# Mutating a minibinder against a DUF6916 protein

The target is a DUF6916 domain-containing protein from Alphaproteobacteria.

Target sequence: MTALSLSDFTAGAVYDVAAGDAVFPLTLDRVQALADSGREGGAFRLEFVGPDAPVLPQAIYRFAGAGDAHEIFIVPIARDAGGVRYEAVFY

Starting binder: DAFERVVEAFRRQGLTVYGVELKPLLYDEDRDRYYVILQVYYLDKDGNPKEAASRVDEDQLRRR

The two are predicted to dock like this:
Amino acid sequence: MTALSLSDFTAGAVYDVAAGDAVFPLTLDRVQALADSGREGGAFRLEFVGPDAPVLPQAIYRFAGAGDAHEIFIVPIARDAGGVRYEAVFY
Amino acid sequence: DAFERVVEAFRRQGLTVYGVELKPLLYDEDRDRYYVILQVYYLDKDGNPKEAASRVDEDQLRRR
């Protein structure tokens, strides 16, 4: 079992995010390296953009892309006409 | 406070939080702001230990 790393994420990729019985497309908009924490896979931060409604409350959601699904804790950090922006941190 | 809100998010999903750690203060050059990482240690639905992290900005700490 390999820890998630920056190389597991591609800016511009769309992930199917399961919330209850619904699935929402979240697009990875930004990948940012963070100060080294000693974490296997590195320390980094992701920003996703999803539909402008509903706002997903901060929680762990299942993200499905091209590979295995992953459970990621995300926090809504902004909302505008272009959508809702979420942050995930790996540290 | 920020700790309580994050822990409550896990509890609402039926997850057990067994530890919370506030990492040392960091500086974000892009925003000219200080922040900390809140590390959450929890058990998933199968009882396996997992970790999550959340960024808490300095001004969020002041609003306790």

The structures and the effect of every mutation are inferred from computer predictions, not measured.

## Asp1Glu and Gln39Pro

What happens when the starting binder, the first parent, takes Asp1Glu and Gln39Pro?

Predicted affinity decreases sharply, and the mutant cannot be placed reliably on the target. Asp1 has no lasting contact, but Gln39 hydrogen-bonds to the backbone of target Tyr91. Proline cannot donate that bond and fits strands poorly, making it the likelier cause.

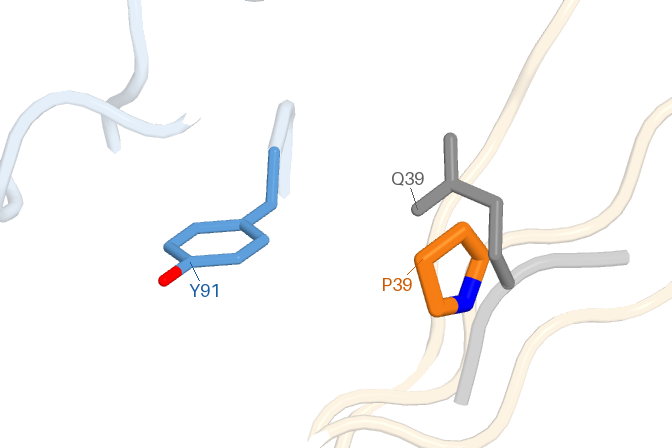
Gln39Pro beside target Tyr91, with the old side chain gray, the new one orange and target residues blue. Here and below, any dashes link polar atoms that lie close in one sampled model; the description keeps to bonds found in a majority of the models.

## Glu8Asn and Tyr27Phe

Do Glu8Asn in the helix and Tyr27Phe in the second strand matter?

Predicted affinity is essentially unchanged, so the parent stays. Neither position engages the target before or after, which may explain why a charge and a hydroxyl can be spared.

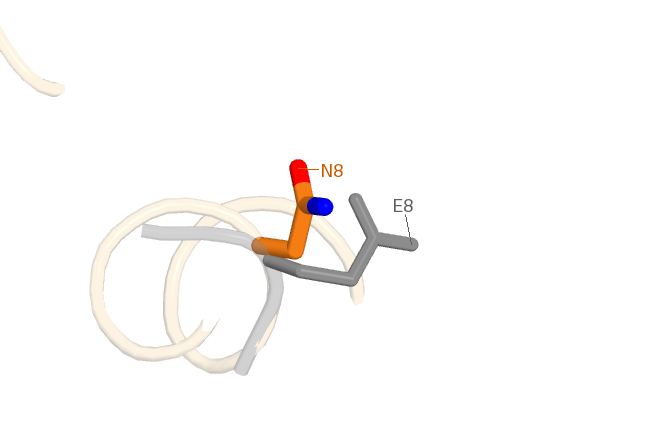
Glu8Asn, with no target residue near enough to draw.

## Gln13Val and Leu26Val

How does the binder fare with Gln13Val and Leu26Val?

Its predicted affinity decreases. From the helix, Gln13 rests against target Ala59 and Ile60 and hydrogen-bonds to the Ile60 backbone, whereas valine only grazes Ile60. Val26 keeps leucine's contact with target Tyr91, so position 13 is the stronger suspect.

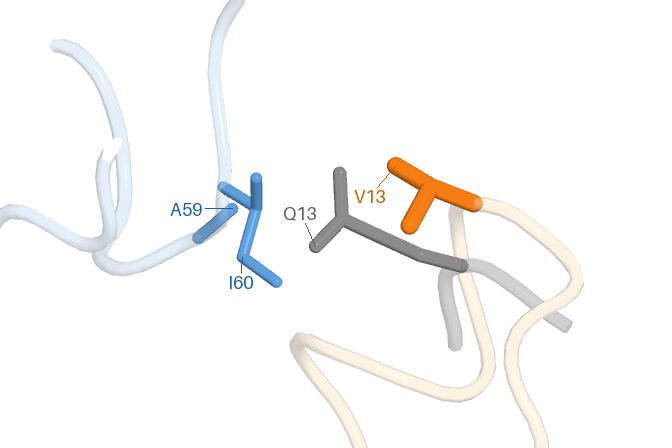
Gln13Val with target Ala59 and Ile60.

## Leu26Phe and Gln39Leu

What do Leu26Phe and Gln39Leu, in the second and third strands, do?

They decrease predicted affinity. Phe26 lies against target Leu34 instead of Tyr91, while Leu39 loses the backbone hydrogen bond and scarcely reaches Tyr91. A looser hold on that tyrosine probably accounts for the loss.

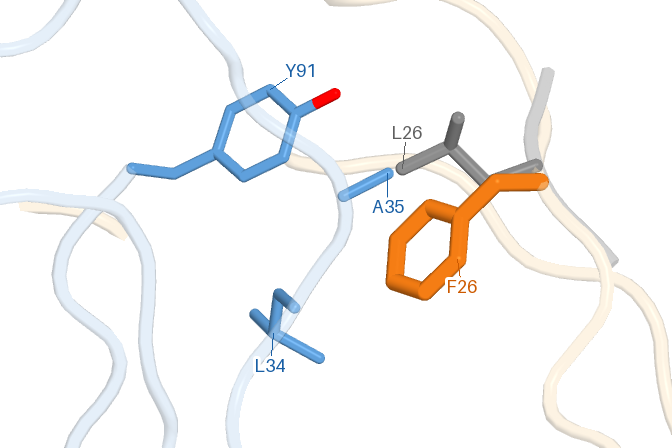
Leu26Phe with target Leu34, Ala35 and Tyr91.

## Gln13Val and Lys23Leu

What follows when Gln13Val is paired with the loop mutation Lys23Leu?

Predicted affinity decreases. Leu23 leans on target Tyr91 as lysine does, but Val13 gives up glutamine's packing and its hydrogen bond to target Ile60. This again suggests that the long, polar side chain matters, although Gln13Val is not tested alone.

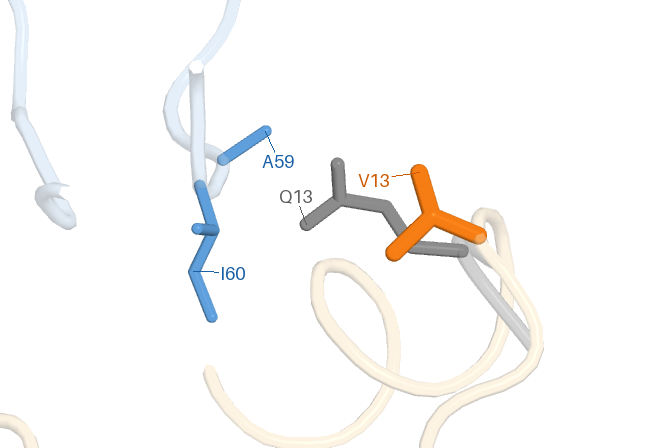
Gln13Val beside target Ala59 and Ile60.

## Leu26Tyr and Gln39Val

How does a mutant with Leu26Tyr and Gln39Val compare with the parent?

It shows a decrease in predicted affinity. Tyr26 trades target Tyr91 for Leu34, and the short Val39 only brushes Tyr91, without a hydrogen bond. Contact with Leu34 seems a poor substitute for enclosing the target's tyrosine.

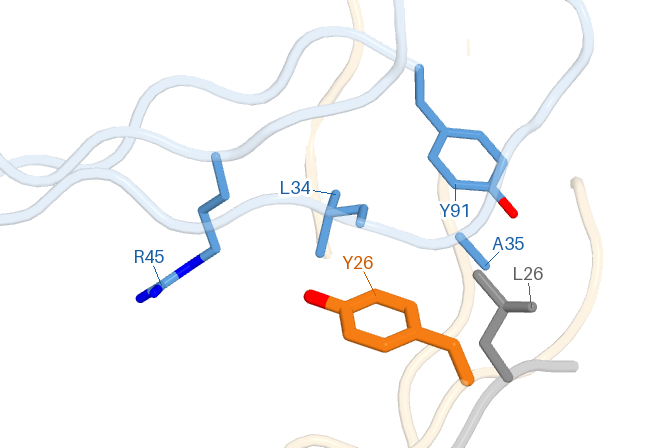
Leu26Tyr with target Leu34, Ala35, Arg45 and Tyr91.

## Lys23Val and Ala52Tyr

What is the effect of Lys23Val together with Ala52Tyr?

Predicted affinity decreases steeply, and no dependable bound arrangement emerges. In the parent, Lys23 meets target Tyr91, and Ala52, in the fourth strand, sits against target Phe73. Tyrosine may be too bulky for that space, though valine's shorter reach could also contribute.

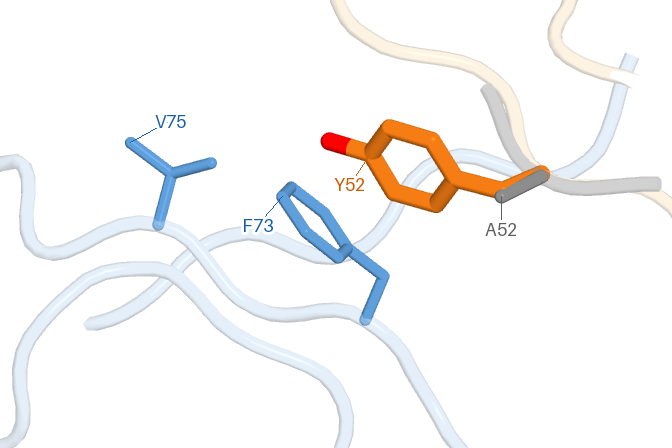
Ala52Tyr with target Phe73 and Val75.

## Arg5Thr

Does Arg5Thr, in the helix, make a difference?

Predicted affinity holds about level, and the parent is kept. Both residues form a backbone hydrogen bond with target Gln58, an interaction that apparently does not need arginine's length or charge.

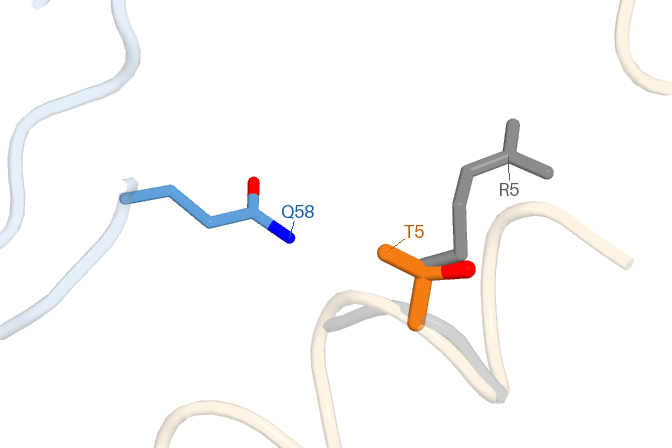
Arg5Thr beside target Gln58.

## Asp30Glu and Gln39Met

What comes of combining Asp30Glu, in a loop, with Gln39Met?

Predicted affinity increases, and this mutant becomes the parent. Glu30 preserves the salt bridge to target Arg30 with a longer side chain. Met39 exchanges the hydrogen bond for packing against target Tyr91, perhaps because its flexible chain reaches where leucine and valine hardly do. Either mutation, or both, could supply the gain.

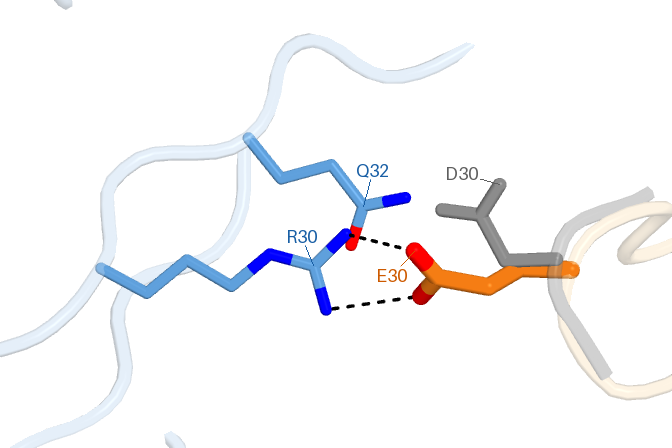
Asp30Glu with target Arg30 and Gln32.

## Val6Ala and Ser54Val

How does this parent respond to Val6Ala and Ser54Val?

There is little change in predicted affinity, and neither mutation is kept. Shortening Val6 removes a helix contact with target Phe73, while Val54, in the fourth strand, settles against that ring, which serine only skims. The loss and gain may cancel.

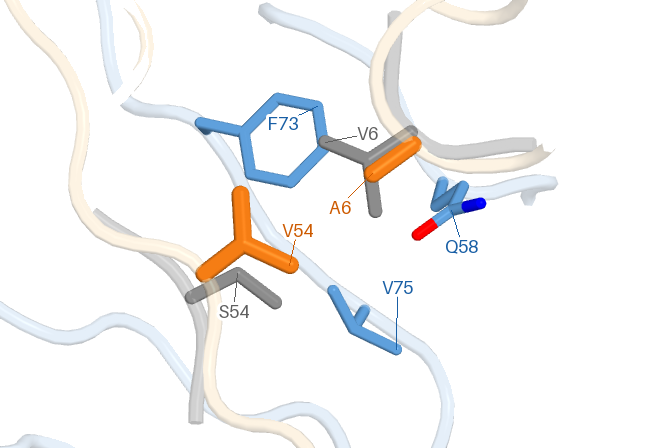
Ser54Val and Val6Ala with target Gln58, Phe73 and Val75.

## Phe3Leu and Ser54Thr

What happens with Phe3Leu and Ser54Thr?

The pair increases predicted affinity, and both pass into the new parent. Threonine, a methyl group larger than serine, turns a glancing contact with target Phe73 into packing, here with Val6 still present. That plausibly helps, but Leu3 may share the credit, even though this helix position stays clear of the target before and after.

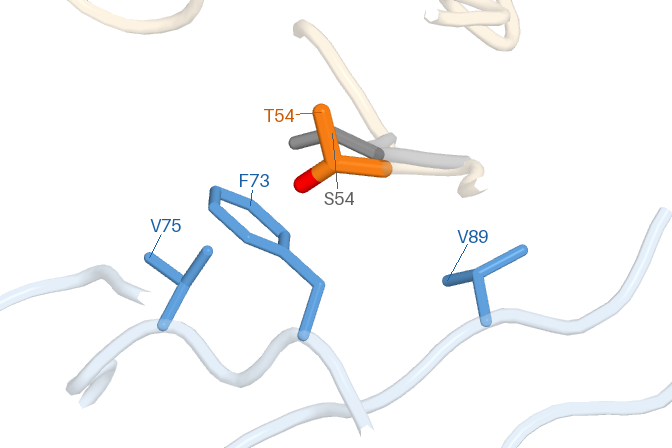
Ser54Thr with target Phe73, Val75 and Val89.

## Tyr35Gln and Ile37Arg

What do Tyr35Gln and Ile37Arg, both in the third strand, bring?

They bring a large decrease in predicted affinity. Gln35 loses a faint contact with target Leu34. Arg37 abandons isoleucine's partner, target Tyr91, for a salt bridge with target Glu87, close to the like charge of target Arg45. The binder shifts, gaining some contacts but losing helix packing against target Gln58, Ala59 and Phe73. The new interactions apparently cannot repay that disruption.

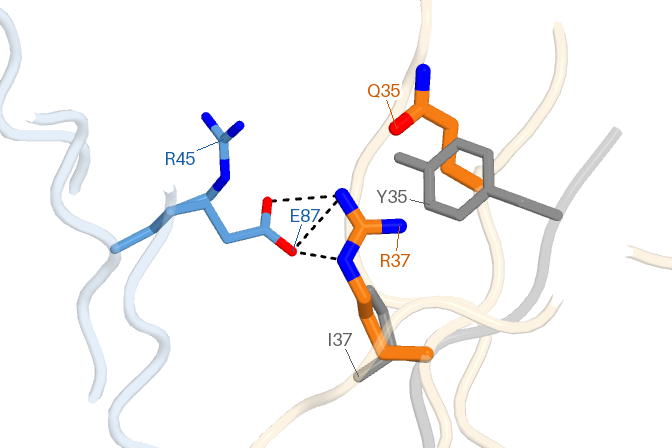
Ile37Arg and Tyr35Gln with target Arg45 and Glu87, the old binder overlaid on the new pose.

## Leu26Phe and Glu30Leu

How does the parent take Leu26Phe with Glu30Leu?

Predicted affinity decreases greatly. Phe26 retains the contact with target Tyr91 this time, but uncharged Leu30 loses the salt bridge to target Arg30. That loss is the most visible explanation, though the larger ring may also carry a cost.

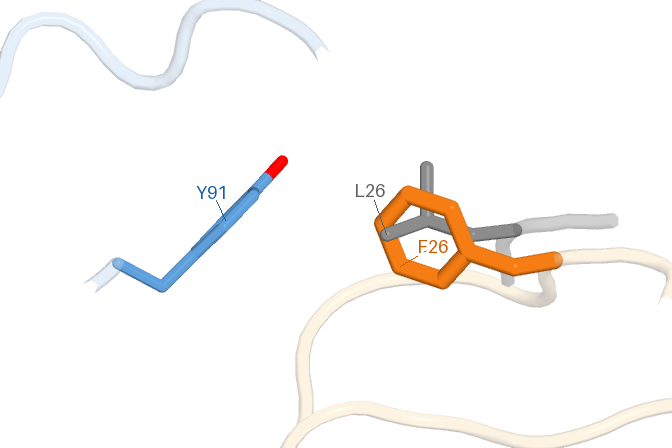
Leu26Phe beside target Tyr91.

## Glu30Arg and Tyr42Ala

What results from Glu30Arg plus Tyr42Ala, in the third strand?

The mutant's predicted affinity decreases. Arg30 lies against the target's own Arg30, replacing a salt bridge with like charges, and Ala42 loses tyrosine's contact with target Ile60. Both changes look unfavorable, though a new salt bridge from binder Lys50 to target Glu71 may soften them.

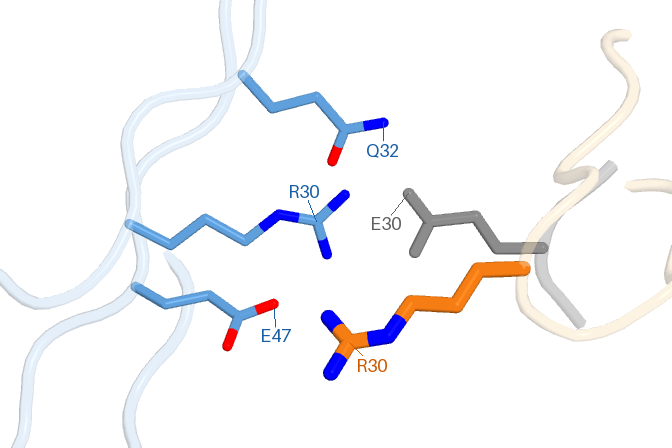
Glu30Arg with target Arg30, Gln32 and Glu47.

## Leu15Lys and Arg55Gln

Do Leu15Lys in a loop and Arg55Gln in the fourth strand change anything?

Together they decrease predicted affinity. Position 15 grazes target Ile60 either way. Gln55 still touches target Glu87 but cannot form arginine's salt bridge, a loss that probably outweighs any relief from repulsion by target Arg45.

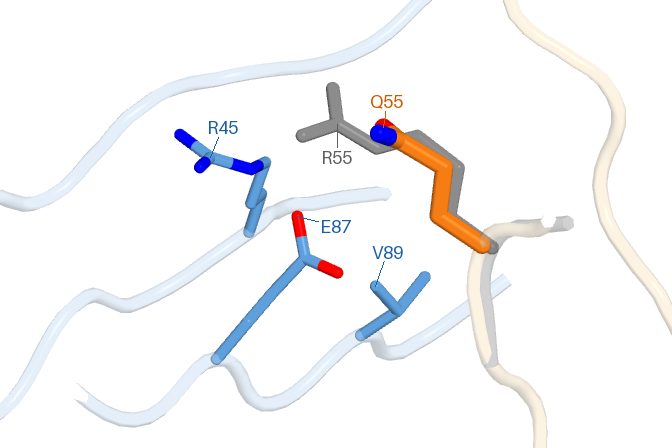
Arg55Gln with target Arg45, Glu87 and Val89.

## Asp1Ser

What does Asp1Ser do by itself at the binder's N-terminus?

Predicted affinity increases, making this mutant the parent. The gain belongs to this one mutation, but the contacts do not explain it, since neither residue consistently meets the target.

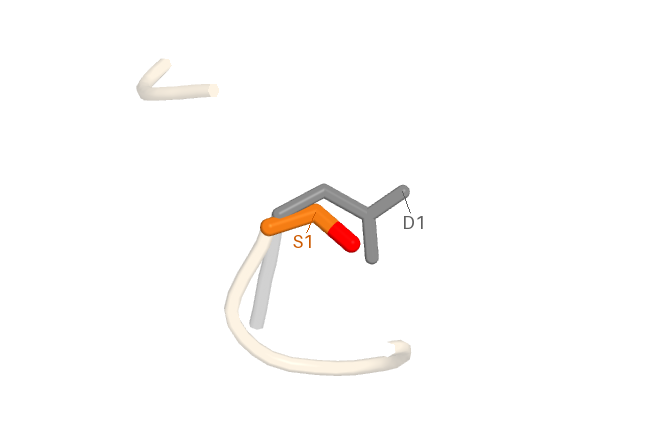
Asp1Ser, with no target residue close enough to show.

## Tyr42Arg

How does Tyr42Arg alone affect the binder?

It causes a steep decrease in predicted affinity. Tyrosine rests against target Ile60, whereas arginine makes only marginal contact with target Ile60 and Glu71. A broad ring likely suits that nonpolar surface better than a flexible, charged chain.

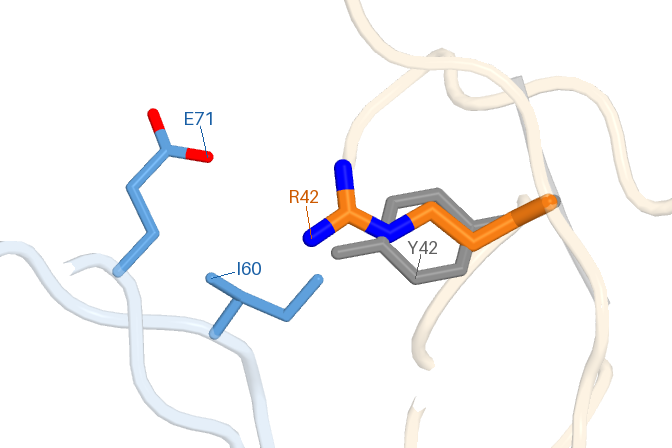
Tyr42Arg with target Ile60 and Glu71.

## What this target wants from a binder

The best design carries Asp1Ser, Phe3Leu, Asp30Glu, Gln39Met and Ser54Thr, and its predicted affinity is far above that of the start.

Final binder: SALERVVEAFRRQGLTVYGVELKPLLYDEERDRYYVILMVYYLDKDGNPKEAATRVDEDQLRRR

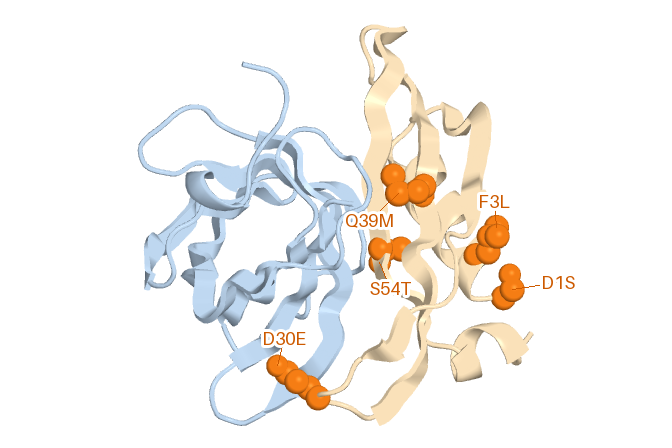
The final complex, with the target pale blue, the binder pale orange and side chains that differ from the start as orange spheres.

The predictions favor close packing around three target residues. Tyr91 is held by the aliphatic chains of binder Lys23, Leu26, Ile37 and Met39. Ile60 is covered by the rings of binder Phe10 and Tyr42, with Gln13 adding a hydrogen bond to its backbone. Phe73 meets binder Phe10 and the compact, branched Val6 and Thr54. Two salt bridges complete the site, calling for an acid at binder position 30 opposite target Arg30 and arginine at 55 opposite target Glu87.

The predictions disfavor arginine at binder position 42. Less certainly, because these mutations come in pairs, they also argue against proline at 39, tyrosine at 52, aromatic rings at 26, arginine at 37, valine at 13 and the loss of either salt bridge.